# Antibody Fv variants against the molybdopterin synthase sulfur carrier subunit

Target, the bacterial molybdopterin synthase sulfur carrier subunit: MLTVTIRYFAALRESRGRDHETLEVAEGTTAKALYATLFPPGPLGALPVAYAINLTYVSGDTALSDGDELAFIPPVGGG

Starting heavy and light chains, each numbered sequentially: VH: QVQLVQSGAELKKPGASVKLSCKASGYTFTEYEMSWVKQATGQGLEWIGEILPAFDVAYYNEKFKGRATLTADKSTSTAYMELRSLRSEDSAVYFCARDEDDVSLDIWGTGTTVTVSS VL: DIQMTQSPSSLSASVGDRVTITCKASDHIDNFLAWYQQKPGQAPRLLISGASTLQTGVPSRFSGSGTGKDYTLTISSLQPEDFATYYCQQNRSDNWTFGGGTKVEIK

The two are predicted to dock like this:
């Protein structure tokens, strides 16, 4: 199990009811896979979010590491 | 010591644009969001939007969308707000304020007065 | 947008008085509420975050309480330096909104 910190912004923060949280995830979990777990199919799950790890943009296929800070960055203006 | 130093007062005509600056010091600029807040004379506070300097992404109050542009320059630790197509009701003091991660504005600049007179 | 209705809009009080200011949100904000103090010609100062968390350097006579839609700022014993305008602000939604302010004046 890996420990990761998630940062939420805009509509994602509103939906989660918090600006961050710390989660335990399985080894091999990717940024995109974790997003799909937290935001199931629906308006938010369909958003074309960008991913950043430790303040650096990454692809959604990037595997998480222990202690990572993962940000989900929703699209600007209209979604 | 954490400080937000804002640019000086502006006198503008209707229809012009203004670009205000907010220079941050005493903390890591990319680790915090920066909000902009309007206060018209004799009125309360109105949130304009926020810039996320690490990601170069901004989110806006719908009332300002299309007229306000928030940007940041990481190399100078400076946030900017541009407001276009100025009207007399845009006369106000404009504050920048650092967003703490428990979703509050913990450090404020001293404000920049913008006067729009016809 | 979540509207914040702050009351009263102004009040007169004496040093030593207990002062209570309320904010009502148009929707549940789950303690995503901050209180600010502003003196004339100055920027706002954060007093309380998370509805009830007192900021470092803010005197203990200030306190915040409330849940759901209804929130209160209390000054247990008003001091001369507390005559100012107070604002609440919700940050539960992605568009942050402020209350209209409460001016606390000397009487």
């Amino acid at each position: 199990m890996l420990t990761v910190t998630i940062r939420y912004f805009a509509a994602l923060r509103e939906s989660r009811g918090r600006d961050h949280e710390t989660l335990e995830v399985a080894e091999g979990t990717t940024a995109k896979a974790l997003y799909a777990t937290l935001f199931p199919p629906g308006p938010l799950g369909a958003l074309p979010v960008a991913y950043a790890i430790n303040l650096t943009y990454v692809s959604g296929d990037t595997a998480l590491s222990d202690g990572d800070e993962l940000a989900f960055i929703p699209p600007v203006g209209g979604g | 010591q954490v400080q937000l130093v804002q640019s000086g007062a502006e006198l503008k005509k209707p229809g012009a644009s203004v670009k205000l600056s907010c220079k941050a010091s005493g903390y890591t600029f990319t680790e915090y969001e920066m909000s902009w807040v309007k206060q018209a004379t004799g009125q309360g506070l109105e949130w304009i939007g926020e810039i996320l300097p690490a990601f170069d992404v901004a989110y806006y109050n719908e009332k300002f969308k299309g007229r306000a542009t928030l940007t940041a320059d990481k190399s100078t630790s400076t946030a900017y707000m541009e407001l276009r197509s100025l009207r007399s009701e845009d006369s106000a003091v404009y504050f920048c304020a650092r967003d703490e991660d428990d979703v509050s504005l913990d450090i404020w600049g001293t404000g920049t007065t913008v006067t729009v007179s016809s | 947008d979540i509207q914040m209705t702050q009351s009263p809009s102004s009040l007169s009080a004496s040093v030593g008085d207990r002062v209570t200011i309320t904010c009502k949100a148009s929707d549940h904000i789950d303690n995503f509420l901050a209180w600010y103090q502003q003196k004339p010609g100055q920027a706002p100062r954060l007093l309380i975050s998370g509805a009830s968390t007192l900021q470092t350097g803010v005197p203990s006579r200030f306190s915040g309480s409330g849940t759901g839609k209804d929130y209160t700022l209390t000054i247990s014993s008003l001091q001369p330096e507390d005559f100012a305008t107070y604002y609440c602000q919700q940050n539960r939604s992605d568009n942050w909104t402020f209350g209209g302010g409460t001016k606390v004046e000397i009487k």

All structures and binding changes here were predicted by computer, and none was measured in the lab.

## Heavy-chain loops around target Phe9 and Pro74

The first variant combined heavy Glu33 to Asp, Leu52 to Ile and Asp102 to Asn, and was predicted to bind worse than the starting template. Heavy Asp33 formed a salt bridge with target Arg7 but gave up the packing Glu33 had made against target Phe9. Heavy Ile52 kept its contact with that ring, and Asn102 only grazed the target. The new charge pair apparently did not offset the other changes.

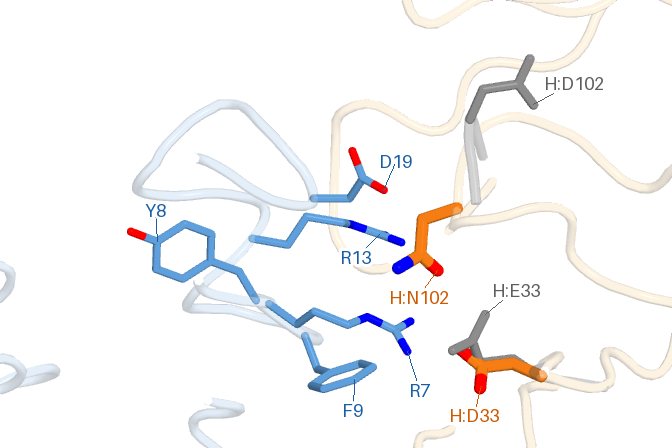
Heavy Asp102 to Asn and Glu33 to Asp near target Arg7, Phe9 and Asp19, with the old binder laid onto the new pose, old side chains gray, new ones orange and target residues blue. The close-ups each come from a single predicted structure, whose polar contacts are dashed; a bond that most other predictions lack is treated as absent in the text.

Heavy Tyr59 to Ile seemed, in the prediction, to hurt binding badly. The tyrosine had lain against target Ala10, Pro74 and Val76 and hydrogen-bonded to the Pro74 backbone. With isoleucine, the complex could not be placed reliably. A shorter, branched side chain offers neither a flat ring nor a hydroxyl, and this target surface probably needed one or both.

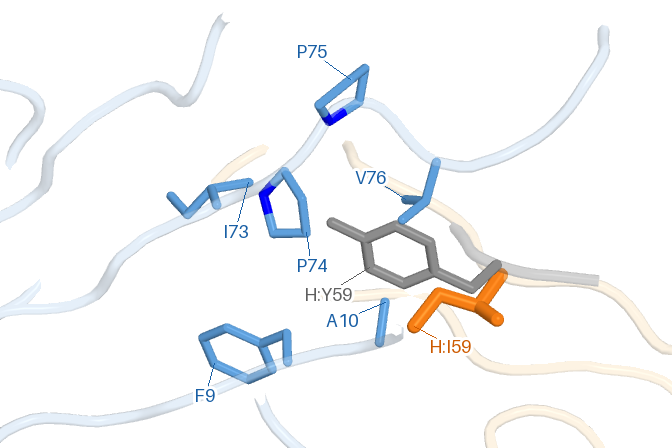
Heavy Tyr59 to Ile beside target Ala10, Pro74 and Val76.

Heavy Asp99 to Asn was expected to bind more tightly than the template, and replaced it. Neither residue at this CDR-H3 position touched the target consistently, so the contacts did not explain the gain. Removing a charge from an acidic loop may have helped indirectly.

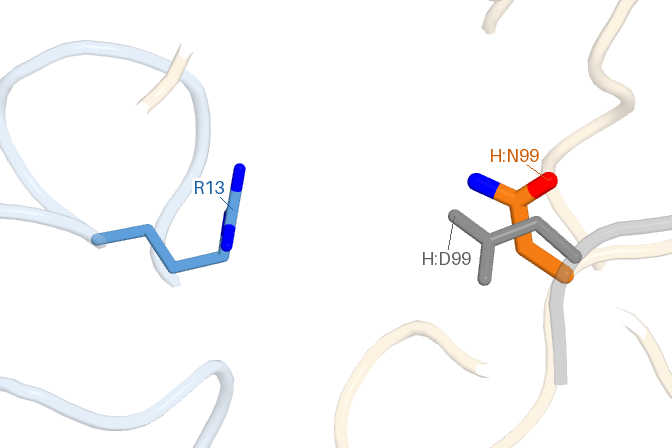
Heavy Asp99 to Asn, shown with target Arg13.

Carrying heavy Leu52 to Ile and Val57 to Thr, the modelled complex appeared less stable than the template. Heavy Ile52 again met target Phe9. Heavy Val57 had rested on target Ile73 and Val76, which threonine merely brushed. A hydroxyl in place of a methyl plausibly suited this greasy patch poorly, although Ile52 may have shared the blame.

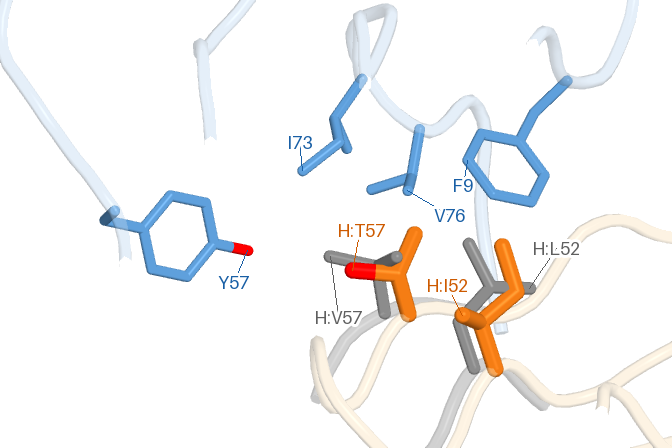
Heavy Val57 to Thr and Leu52 to Ile near target Phe9, Ile73 and Val76.

## Both chains along target Ala10 to Asp19

With heavy Tyr59 to Thr, heavy Val103 to Leu and light Asp94 to Glu, the template was predicted to remain by far the better binder. No dependable pose emerged. Heavy Val103 had contacted target Arg13 and Asp19, and light Asp94 had contacted target Ala10 and Glu14. Losing heavy Tyr59 was the leading suspect, since replacing it alone had been similarly disruptive.

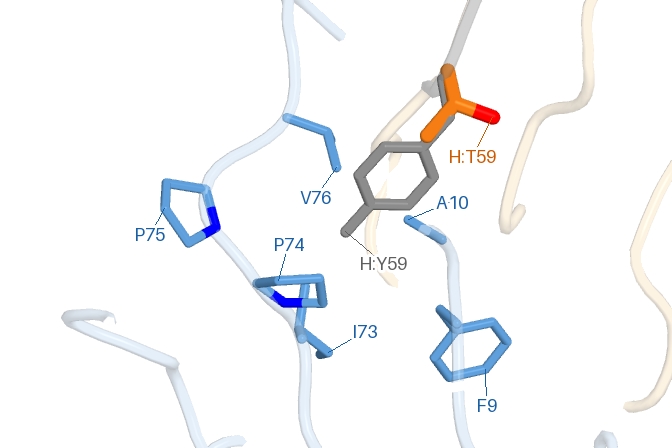
Heavy Tyr59 to Thr beside target Ala10, Pro74 and Val76.

Heavy Thr30 to Asn, heavy Val103 to Ile and light Arg92 to Trp made for a much worse predicted binder. Heavy residue 30 stayed at the fringe of target Leu55. Heavy Ile103 still touched target Asp19 but lost both the backbone hydrogen bond to it and the contact with target Arg13. Light Trp92 leaned on target Gly17, without the bond Arg92 had donated to the target Glu14 backbone. Added bulk seemed a poor trade for these polar links.

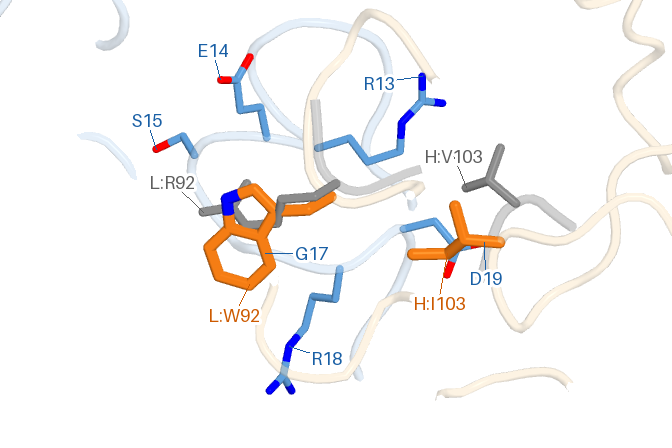
Heavy Val103 to Ile and light Arg92 to Trp near target Arg13, Glu14, Gly17 and Asp19.

## The CDR-H2 tip and light CDR-L1

Heavy Phe55 to Met was, by prediction, probably a worse binder. The ring had sat among target Phe9, Ala52, Leu55, Tyr57, Ala71 and Ile73. Methionine kept the backbone hydrogen bond to target Tyr57 but no longer reached Phe9 or Ala71. A slim, flexible chain apparently filled this broad hydrophobic pocket less well.

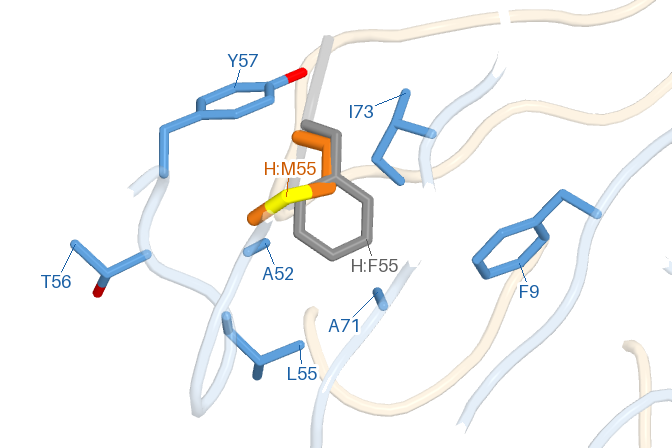
Heavy Phe55 to Met among target Phe9, Leu55, Tyr57, Ala71 and Ile73.

Heavy Phe55 to Tyr, light Asn31 to Asp and light Phe32 to Tyr together seemed to help modelled binding, and became the template. Heavy Tyr55 preserved all the pocket contacts, while light Asp31 made no lasting contact. Light Tyr32 stayed against target Gly17 and Arg18 and added a hydrogen bond to the Gly17 backbone, and light Arg92 also settled against Gly17. The new bond was a plausible contributor, though no mutation was tested alone.

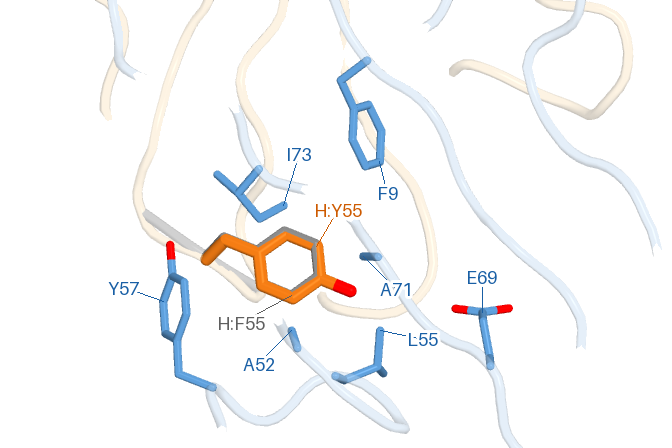
Heavy Phe55 to Tyr among target Phe9, Leu55, Tyr57, Ala71 and Ile73.

## Around the target helix at Arg13 and Glu14

The variant with heavy Glu50 to Trp and light Asp94 to Ile was expected to bind far less tightly than the template. It yielded no trustworthy pose. Heavy Glu50 had formed a salt bridge with target Arg13, and light Asp94 had made a backbone hydrogen bond with target Glu14 despite their like charges. Two hydrophobic side chains probably suited this charged helix poorly, but their effects could not be separated.

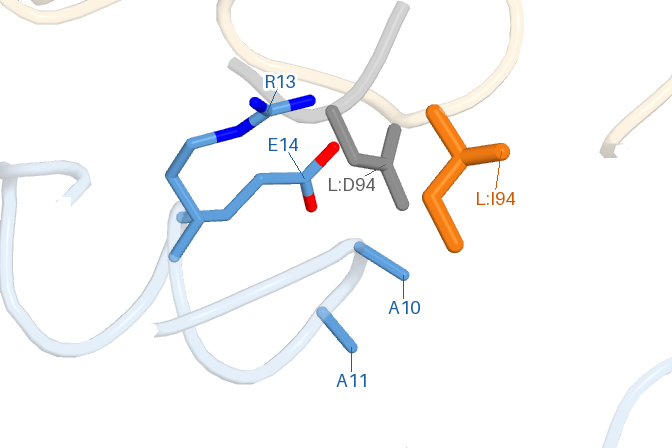
Light Asp94 to Ile beside target Ala10, Ala11, Arg13 and Glu14.

With heavy Thr30 to Ile and light Trp96 to Phe, the computed complex appeared more stable, and both mutations entered the template. Heavy Ile30 nestled against target Leu55, which threonine had only skimmed, and light Phe96 kept an aromatic ring against target Arg13. Heavy Tyr59 lost touch with target Val76, and heavy Val103 lost its bond to target Asp19. The added hydrophobic contact may have outweighed these losses.

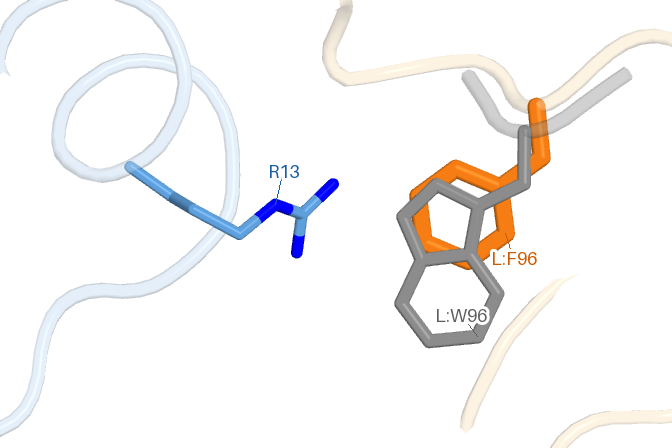
Light Trp96 to Phe beside target Arg13.

Heavy Asp102 to Gly, light Tyr32 to Lys and light Asp94 to Glu were predicted to roughly match the template, which was kept. Heavy Gly102 lost a backbone hydrogen bond to target Asp19 but also removed a nearby like charge. Light Lys32 traded the target Gly17 contacts for Arg18. Light Glu94 added contact with target Ala11 and a backbone bond to Arg13. Gains and losses may have cancelled, and the tolerance of Glu94 here pointed to the heavy mutations in its earlier variant.

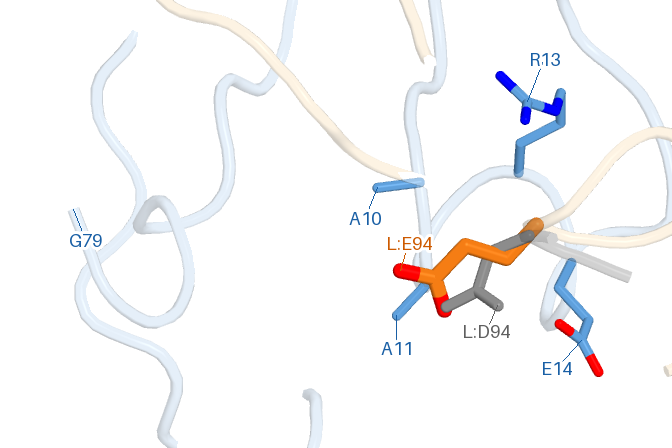
Light Asp94 to Glu beside target Ala10, Ala11, Arg13 and Glu14.

## The pocket at target Tyr57 and the CDR3 loops

Heavy Tyr55 to Trp, light Tyr32 to Glu and light Ser93 to Asn made for a weaker binder in the model. Heavy Trp55 reached the same pocket residues but bonded to the target Leu55 backbone instead of Tyr57. Light Glu32 lost the bond to target Gly17 and hardly touched that loop. Light Asn93 still met target Glu14, but neighboring Asp94 lost its backbone bond there. Either the larger ring or the loosened light chain could have been responsible.

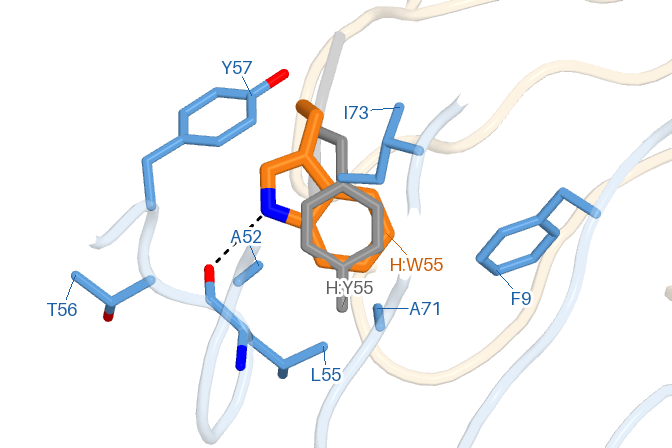
Heavy Tyr55 to Trp among target Phe9, Leu55, Tyr57 and Ile73.

Heavy Tyr55 to Leu with heavy Asp101 to Thr was also a probable loss in predicted binding. Heavy Thr101 kept contact with target His20 and removed a like charge near target Asp19. Heavy Leu55 picked up target Thr56 but, like methionine, missed Phe9 and Ala71, and heavy Ile30 slipped off target Leu55. This again suggested that the pocket preferred a ring.

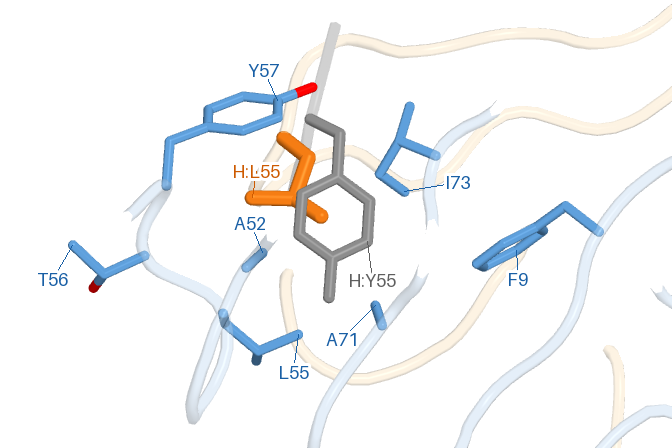
Heavy Tyr55 to Leu among target Phe9, Thr56, Tyr57 and Ala71.

Heavy Leu105 to Phe, light Asn91 to Ser and light Ser93 to Ala seemed to improve predicted binding, and were carried forward. Heavy residue 105 and light residue 91 had no stable target contact before or after, and light Ala93 touched target Glu14 less than serine had. Heavy Tyr59 regained target Val76, but the contacts otherwise left the gain unexplained.

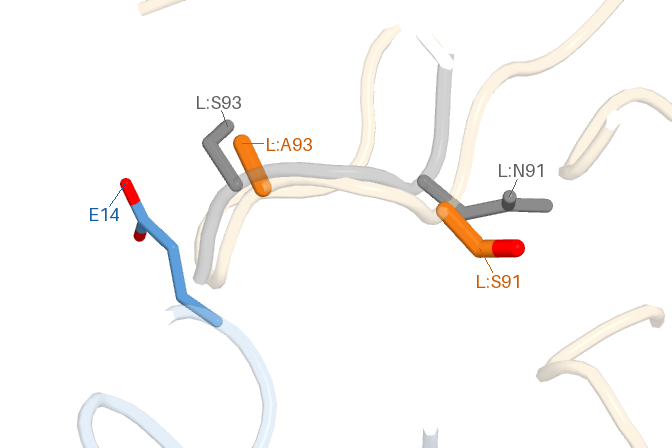
Light Ser93 to Ala and Asn91 to Ser, shown with target Glu14.

## CDR-H2 and CDR-L3 around target Phe9 and Arg13

Heavy Leu52 to Asp with light Phe96 to Met was expected to bind much less tightly than the template. Heavy Asp52 gained a salt bridge with target Arg7, and heavy Glu33 and light Asp94 gained bridges with target Arg13. However, light Met96 scarcely reached Arg13, heavy Ile30 and Ala54 left target Leu55, and heavy Tyr55 lost its backbone bond to target Tyr57. A charge beside target Phe9 may have displaced CDR-H2, though the lost light-chain ring could also have mattered.

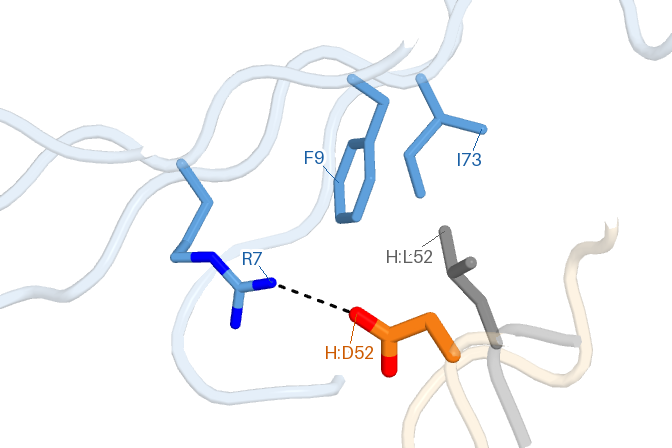
Heavy Leu52 to Asp near target Arg7, Phe9 and Ile73.

Carrying heavy Tyr59 to His and light Phe96 to Gly, the predicted complex appeared far less stable. Heavy His59 touched target Phe9 and Ala10 but lost Pro74, Val76 and the hydrogen bond, suggesting that a smaller ring lacked the reach. Light Gly96 had no side chain to lay against target Arg13, so both mutations removed contacts.

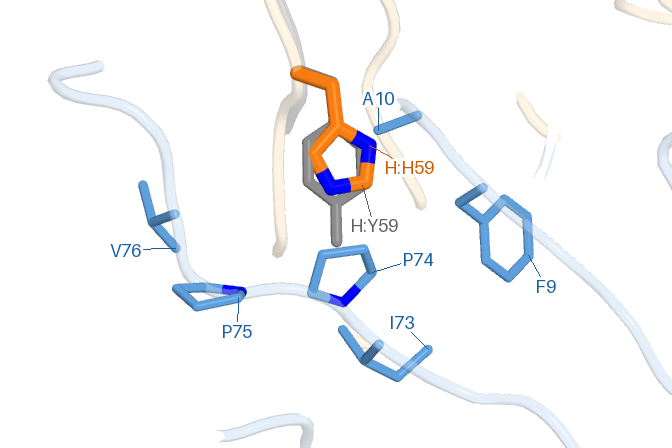
Heavy Tyr59 to His beside target Phe9, Ala10, Pro74 and Val76.

## The overall best design

The best design carried heavy Ile30, Tyr55, Asn99 and Phe105 with light Asp31, Tyr32, Ser91, Ala93 and Phe96. It had a confidently modelled interface and was predicted to bind far better than the start.

Final sequences: VH: QVQLVQSGAELKKPGASVKLSCKASGYTFIEYEMSWVKQATGQGLEWIGEILPAYDVAYYNEKFKGRATLTADKSTSTAYMELRSLRSEDSAVYFCARNEDDVSFDIWGTGTTVTVSS VL: DIQMTQSPSSLSASVGDRVTITCKASDHIDDYLAWYQQKPGQAPRLLISGASTLQTGVPSRFSGSGTGKDYTLTISSLQPEDFATYYCQQSRADNFTFGGGTKVEIK

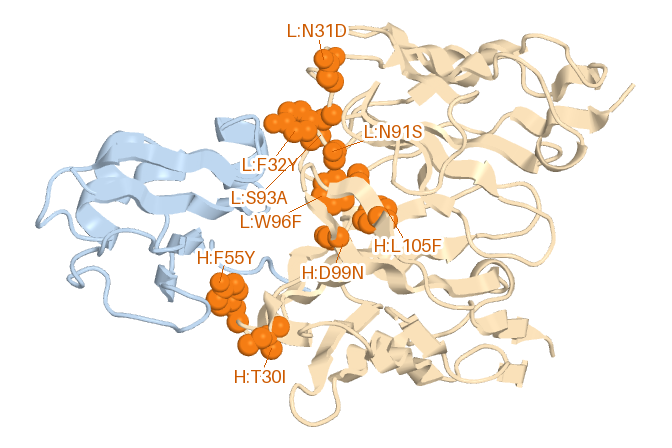
The whole final complex, with the target pale blue, the binder pale orange and side chains that differ from the start as orange spheres.

Against this target, the predictions favored tyrosine at heavy 59, bonded to the target Pro74 backbone, and phenylalanine or tyrosine at heavy 55, filling the pocket between target Phe9 and Tyr57. Hydrophobic heavy Ile30, Leu52 and Val57 suited target Leu55, Phe9 and Ile73, respectively. They also favored heavy Glu33 and Glu50 facing target Arg7 and Arg13, with heavy Val103 and an aromatic light 96 against Arg13. Light Tyr32 and Arg92 supplied hydrogen bonds to the target backbone at Gly17 and Glu14. Many of these preferences rested on combined mutations and remained tentative.

The predictions argued against replacing heavy Tyr59, removing the rings at heavy 55 or light 96, putting polar groups on the hydrophobic patch, and gaining salt bridges at the expense of close packing.